Our target is the transcription antitermination protein NusB from a Rhodospirillaceae bacterium: MTNNRRQRQLARLAAVQALFQLEANGQTAASVIHEFKEFRLNQATREQEVTSVDRALFSQIVASVDREIRELDTKIEGVLVGGWTILRLDPTSRALLRAACFELKGSSVPARVIIKEYVDIAGGFGGKEETAFVNAALDTLARKIRQEEMSKRAEEGG

We began with this 65-residue minibinder: MLTIEEYERIKKRAEENLKELEEVKKIKEGDDDPEEIVLLKMRIDLLKMQIKAYEKKIEELKKLQ

Predicted structure:
């Protein structure tokens, strides 16, 4: 696989980290993006020549989630068990679902790819239970947001 | 909003995951895949941030009791 896939993988992981930090510390999106670009992402580059982070994708996810957070949260809450708000989720799962929901809503990346990448991130932070929850939530979100794409894939896979 | 008990549960899970990832990192440090080491370091950093954030939240909630 190419460095581009790894660069995007790292960008999504960094974005989940930044969104978690933004909420935990009460920082602005601009402040968190600046901090990551100046320090955290530069450290990754120094270990480097092999890997860089897709900085454009990172910034897009963090800034867009922050700007669209009410819409994203409404969509996520629509797939949770009745009576649950997004604030009942583990804070990392909340950050992760916000990032993934943004990509499902606004990216041309296939839904299957988005789900796989964020489930992989969940596997690195949570256990099997959390990974299964994220997978089920994202599959349901994709079926609602990407109805036509998900219908075609089921017929072709079937 | 999460309860003190719920925060303690997710904090303990993060601590267990951190221990596991640090063991994986020790094994992988001998490998020629520096991209994987960067990924592991980023995941470890997030777990450390989670633990600190949860500790702070638990302390805040206990003061309100």
């Amino acid at each position: 696989m190419t460095n581009n896939r790894r660069q995007r993988q790292l960008a999504r992981l960094a974005a989940v980290q930044a969104l978690f930090q933004l909420e935990a510390n009460g920082q602005t999106a601009a402040s968190v993006i600046h901090e990551f670009k100046e320090f955290r992402l530069n450290q990754a580059t120094r270990e480097q020549e092999v890997t860089s982070v897709d900085r454009a994708l990172f910034s897009q996810i963090v800034a867009s989630v922050d700007r669209e957070i009410r819409e994203l949260d409404t969509k996520i809450e629509g797939v949770l068990v009745g009576g649950w708000t997004i604030l009942r989720l583990d804070p990392t799962s909340r950050a992760l679902l916000r990032a993934a929901c943004f990509e499902l809503k606004g990216s041309s990346v296939p839904a299957r790819v988005i789900i796989k990448e964020y489930v992989d991130i969940a596997g690195g932070f949570g256990g099997k239970e959390e990974t299964a929850f994220v997978n089920a939530a994202l599959d349901t979100l994709a079926r609602k947001i990407r109805q036509e794409e998900m219908s075609k894939r089921a017929e072709e896979g079937g | 909003m999460l309860t003190i008990e719920e925060y303690e549960r997710i904090k303990k899970r993060a601590e267990e995951n951190l221990k596991e990832l640090e063991e994986v990192k020790k094994i992988k440090e001998g490998d020629d895949d520096p991209e994987e080491i960067v990924l592991l370091k980023m995941r470890i950093d997030l777990l450390k941030m989670q633990i600190k954030a949860y500790e702070k939240k638990i302390e805040e909630l206990k003061k309100l009791q």

The site was mostly helical. The binder's second helix lay along target L10, L13, Q17, F20 and F125, with salt bridges to target R6 and E47 near its start. The first helix reached target R88, D90 and the backbone of F125. Every structure and outcome here was computed, so the verdicts reflect predictions rather than measured affinities.

## Round 1: E35T, L39D, M42R

We start with three replacements in the second helix, E35T, L39D and M42R; the variant was predicted to bind less strongly than the starting design. Binder T35 lost glutamate's salt bridge to target R6 and hydrogen bond to target T51. Binder D39 only grazed target L10, where leucine had packed, and binder R42 lost that contact too. Charges probably suited this greasy patch poorly, though no single culprit was isolated. The starting design remained the running best.

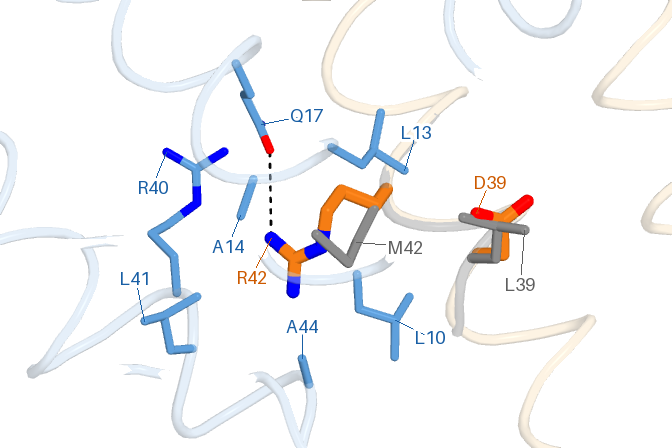
Binder M42R and L39D near target L10, L13 and A14, with old side chains gray, new ones orange and target residues blue. Here and below, any dashes link polar atoms that lie close in one sampled model; a bond that most other predictions lack is treated as absent in the text.

## Round 2: L46M

For L46M, predicted affinity was higher than the running best's. In the middle of the second helix, leucine had touched target Q17 and F125. Methionine kept both and added target L13 and A14, although binder R43 lost a hydrogen bond to the backbone of target D120. The longer, flexible side chain plausibly fitted this surface better. L46M was carried forward.

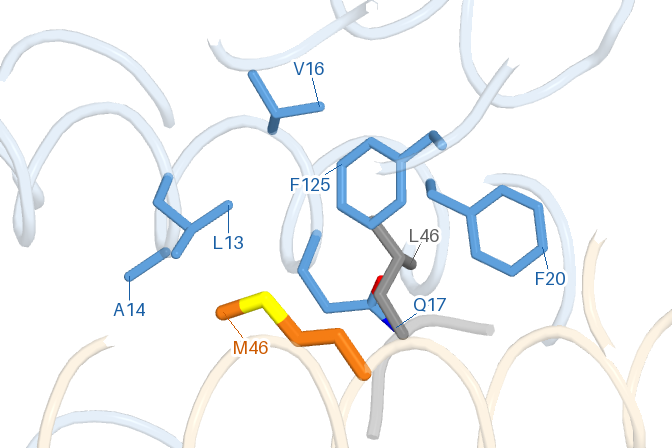
Binder L46M among target L13, A14, Q17 and F125.

## Round 3: R13K, Q50F

With R13K and Q50F, modelled affinity was maintained. Binder K13 lost arginine's salt bridge to target D90. Binder F50 rested against target F20, T92 and F125, as glutamine had, but could not hydrogen-bond to target Q17. These polar contacts seemed dispensable here. Neither replacement was kept.

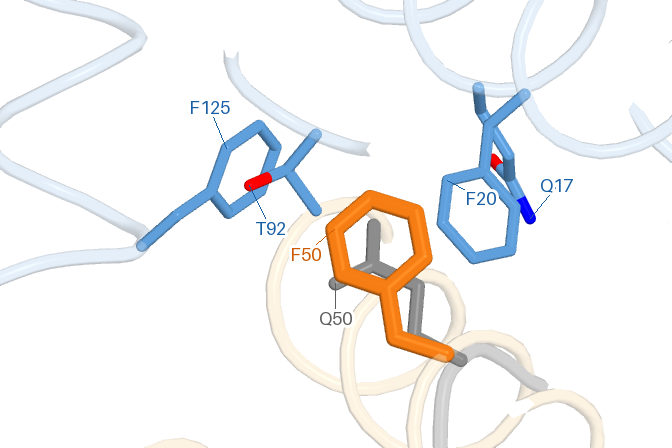
Binder Q50F beside target Q17, F20, T92 and F125.

## Round 4: N17K, M49T

Next came N17K with M49T, a variant expected to bind more strongly than the running best. Binder N17 had only brushed target G124, F125 and G126. Lysine packed against all three and hydrogen-bonded to the backbone of target G123 and G126. Exposed carbonyls at a helix end suit a long, positive side chain, which may explain the gain. Meanwhile, binder T49 kept methionine's contact with target Q21 but not with target R40. The credit cannot be divided, and both replacements were carried forward.

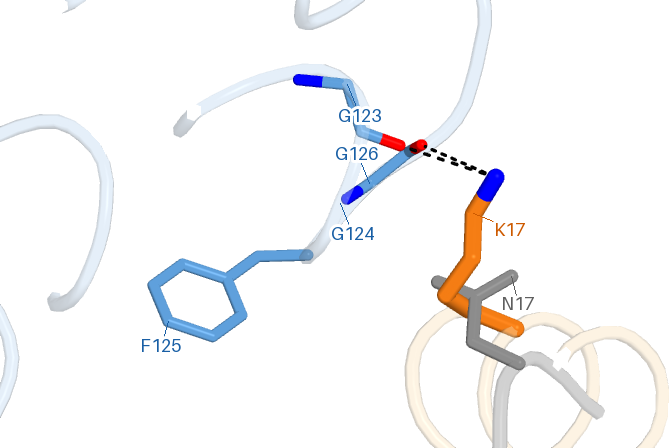
Binder N17K beside target G123, G124, F125 and G126.

## Round 5: R13K, A14R

For R13K with A14R, computed affinity was similar to the running best's. Binder A14 had no lasting contact, whereas arginine formed a salt bridge with target D90, leaned on target F125 and hydrogen-bonded to its backbone. Binder K13 kept a bridge to target E130 but lost the one to target D90. That acid had apparently just changed partners, and the running best stood.

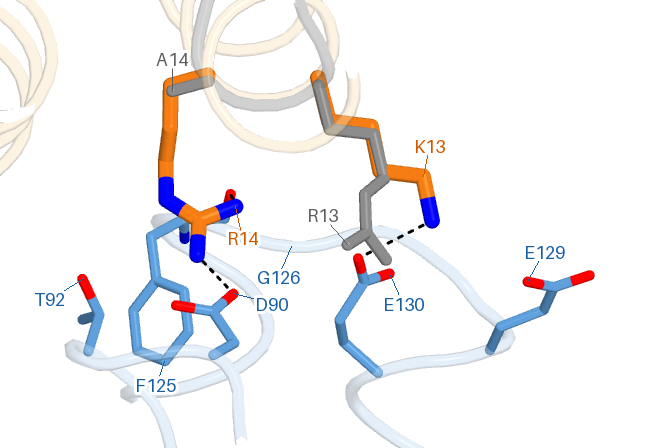
Binder R13K and A14R near target D90, F125 and E130.

## Round 6: R43T, M46L, Q50F

With R43T, M46L and Q50F, predicted affinity decreased sharply. Binder T43 still touched target G124, but binder L46 lost target L13 and A14, and binder F50 traded a hydrogen bond to target Q17 for contact with target F125. The salt bridge from binder E6 to target R88 also disappeared. Undoing the helpful methionine is a reasonable suspect, though this round did not isolate it. All three were dropped.

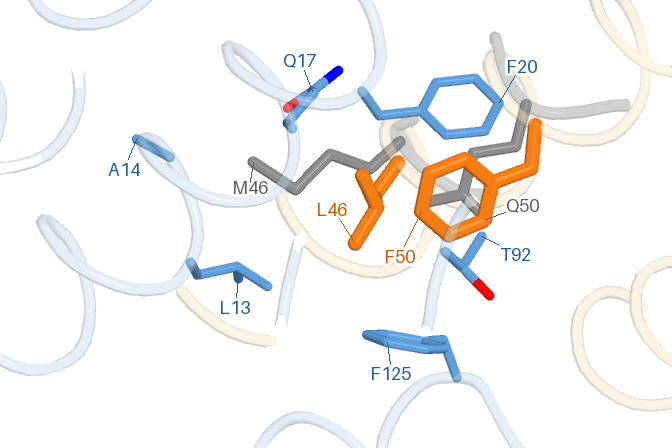
Binder M46L and Q50F with target L13, A14, Q17, F20 and F125.

## Round 7: A14R

A14R alone was predicted to bind about as strongly as the running best. Arginine again reached target D90 and F125, which alanine had not. However, binder R13 lost its bridge to target D90, and binder K17 let go of target G126. Gains and losses may have cancelled, and the replacement was set aside.

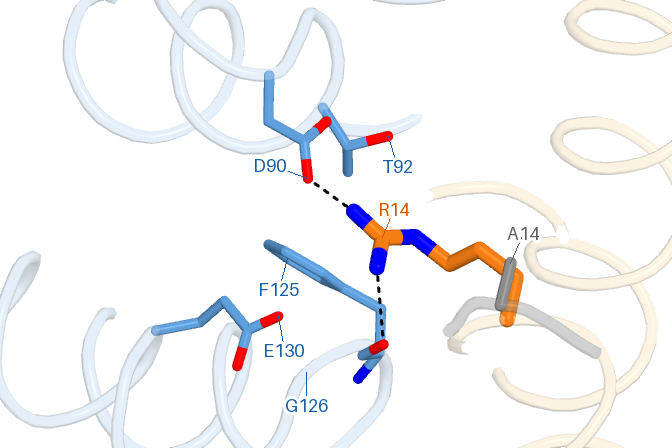
Binder A14R near target D90, T92 and F125.

## Round 8: L21A, E35D, L47E

For L21A, E35D and L47E, modelled affinity was far lower than the running best's. Binder A21 lost leucine's faint contact with target G124. The shorter binder D35 lost the salt bridge to target R6 and contact with target T51, and binder E36 lost its bridge to target R6 too. Binder E47 put a charge against target F125, where leucine had been. Lost ion pairs and an acid against an aromatic ring could both have hurt. Nothing was kept.

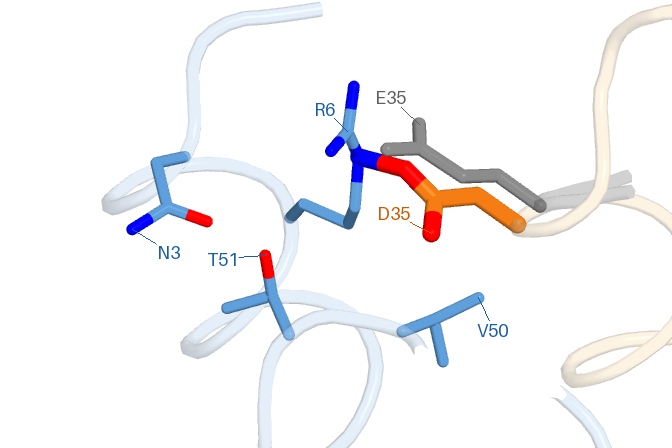
Binder E35D near target R6, V50 and T51.

## Round 9: M1Y, L21S

With M1Y and L21S, computed affinity held steady. At the binder's tip, methionine's backbone hydrogen bond to target R88 gave way to a glancing tyrosine contact with target L87. Binder S21 no longer brushed target G124. Both positions appeared peripheral, and the running best was unchanged.

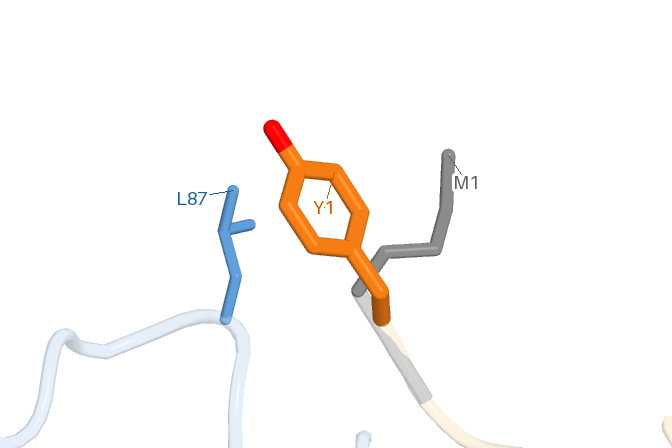
Binder M1Y beside target L87.

## Round 10: A14R, E16D, Q50F

The variant with A14R, E16D and Q50F was expected to bind about as well as the running best. Unlike alanine, binder R14 bridged to target D90 and E130 and hydrogen-bonded to target T92 and the F125 backbone. Binder position 16 made no steady contact either way. Binder F50 gained target F125 but lost the bond to target Q17. The extra contacts brought no evident benefit, and none of the replacements was retained.

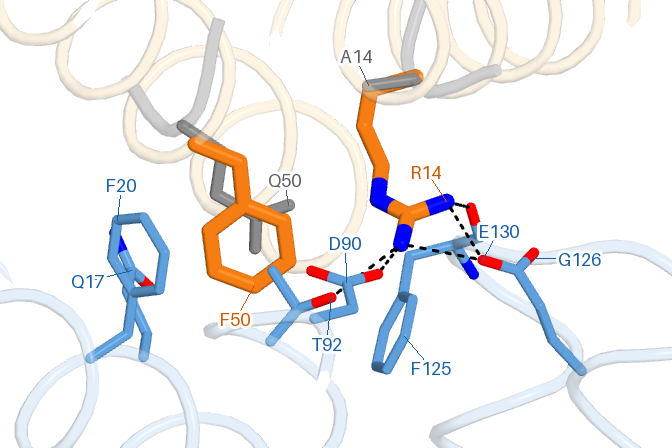
Binder Q50F and A14R with target F20, D90, T92, F125 and E130.

## Round 11: Q50F

For Q50F alone, predicted affinity was close to the running best's. The ring kept glutamine's packing against target F20 and T92 and added target F125. Target Q17 lost its bond to this position but found binder D45 and T49, which perhaps compensated. Glutamine stayed.

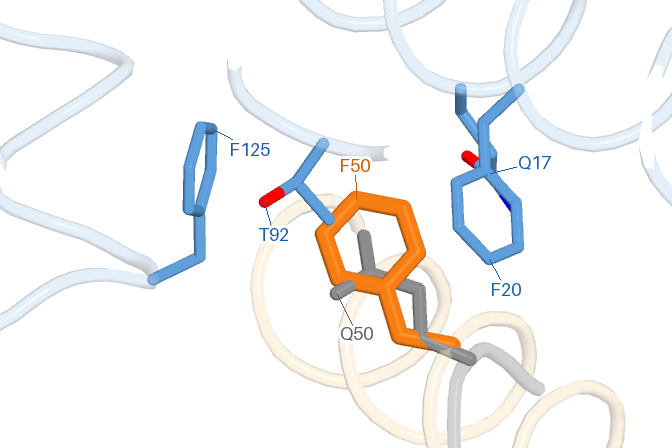
Binder Q50F among target Q17, F20, T92 and F125.

## Round 12: Y54F

The Y54F variant's modelled affinity was maintained. Late in the second helix, either ring lay against target F20 and P91, suggesting that the hydroxyl added little. The running best kept its tyrosine.

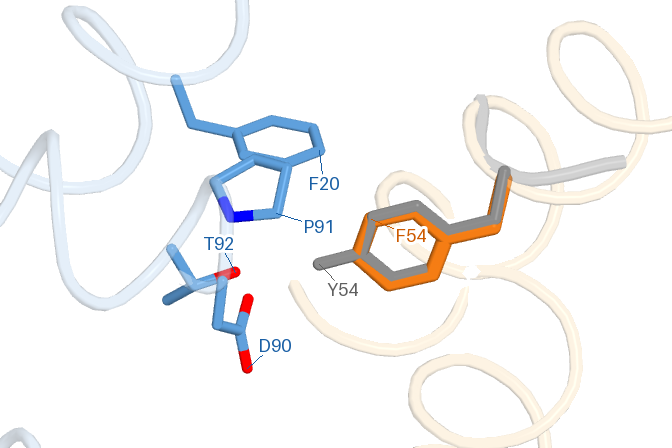
Binder Y54F beside target F20 and P91.

## Round 13: R43T

R43T was computed to bind about as strongly as the running best. Threonine preserved arginine's contact with target G124 and added target F125, so a long, positive side chain seemed unnecessary. It was not adopted. With R43T and Q50F each neutral alone, the drop in round 6 points toward M46L or the combination.

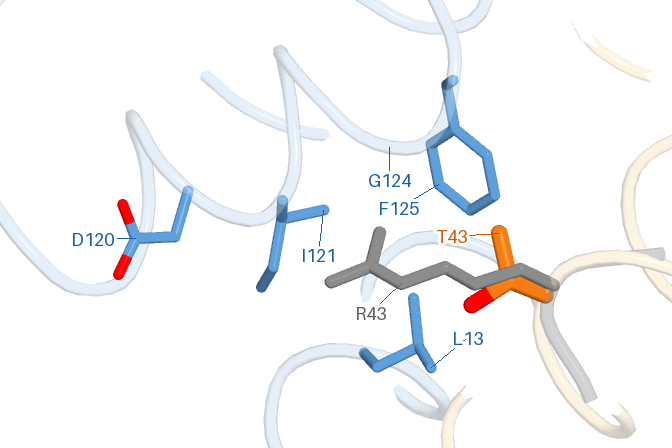
Binder R43T near target D120, G124 and F125.

## Round 14: A14R, L21V, Y54F

For A14R, L21V and Y54F, predicted affinity was higher than the running best's. Binder R14 gained a salt bridge to target D90, a hydrogen bond to target T92 and packing against target F125, while binder R13 released target E130. Binder V21, like leucine, merely grazed target G124, and binder F54 stayed on target F20 and P91. A14R and Y54F had each been neutral alone, and the contacts do not explain why this combination did better. All three were carried forward.

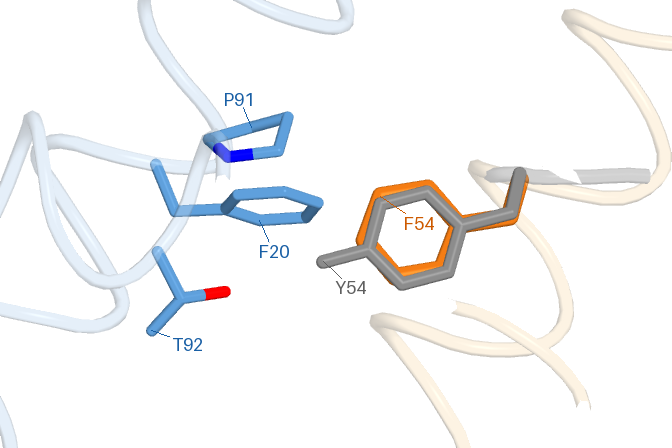
Binder Y54F with target F20, P91 and T92.

## Round 15: R13K, P34A

With R13K and P34A, expected affinity was essentially unchanged. Binder position 13 exchanged a faint contact with target D90 for one with target E129. At the start of the second helix, alanine touched target V50 as proline had, so the ring seemed inessential. Neither replacement was kept.

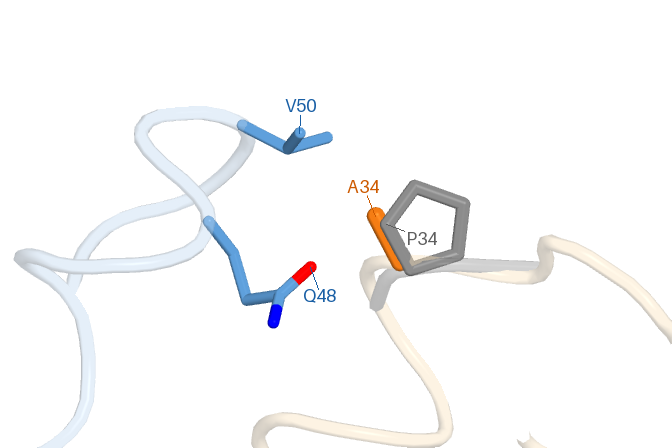
Binder P34A near target Q48 and V50.

## Round 16: P34A, E35L, Q50F

The variant with P34A, E35L and Q50F was predicted to bind about as strongly as the running best. Binder position 34 shifted from target V50 to Q48. Binder L35 still touched target R6, without the salt bridge, and binder F50 exchanged hydrogen bonds to target Q17 and T92 for contact with target F125. New bridges from binder R13 and R14 to target E130 may have offset the losses. The running best stood.

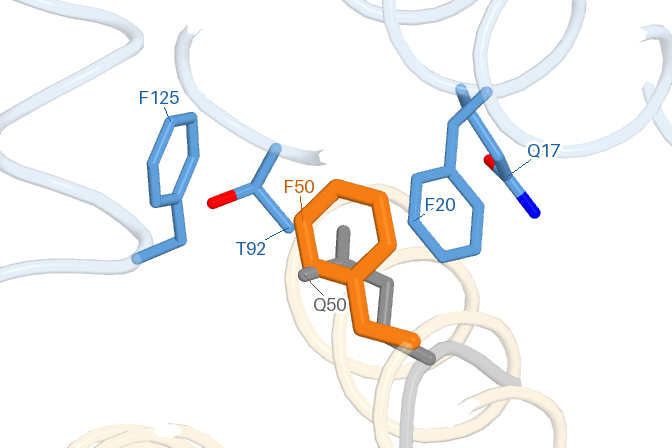
Binder Q50F next to target Q17, F20, T92 and F125.

## The resulting design

The best design overall came from round 14 and carried A14R, N17K, L21V, L46M, M49T and Y54F: MLTIEEYERIKKRREEKLKEVEEVKKIKEGDDDPEEIVLLKMRIDMLKTQIKAFEKKIEELKKLQ

It was predicted to bind far better than the start, with a confidently modelled interface.

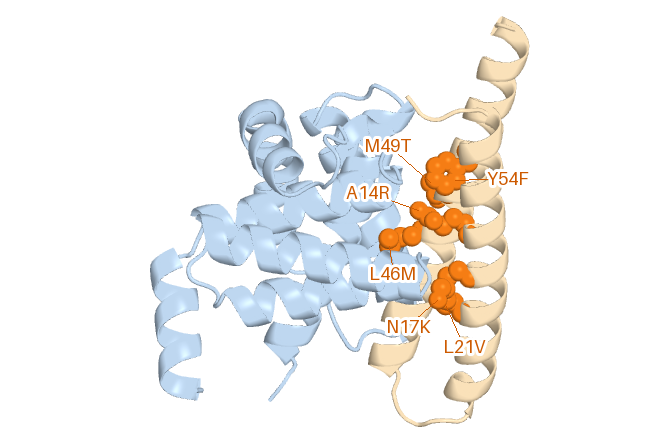
The whole final complex, with the target pale blue, the binder pale orange and side chains that differ from the start as orange spheres.

So what does NusB want? The predictions favored a largely nonpolar face on the second helix: binder V38, L39 and M42 over target L10, a flexible M46 reaching target L13, L47 on target F125, and an aromatic ring at binder position 54 against target F20 and P91. Binder position 50 accepted glutamine or phenylalanine.

Around that face, they favored combinations with long, positive side chains on the first helix, binder K17 at the backbone of target G123 and G126 and binder R14 at target D90, though R14 alone was not enough. Binder E35 and E36 paired with target R6, yet one variant with leucine at position 35 did without those bridges.

The designs predicted to bind worse suggest what to avoid, although each changed several residues at once: charges at binder positions 39, 42 and 47, short polar side chains at 35, and a return to leucine at 46.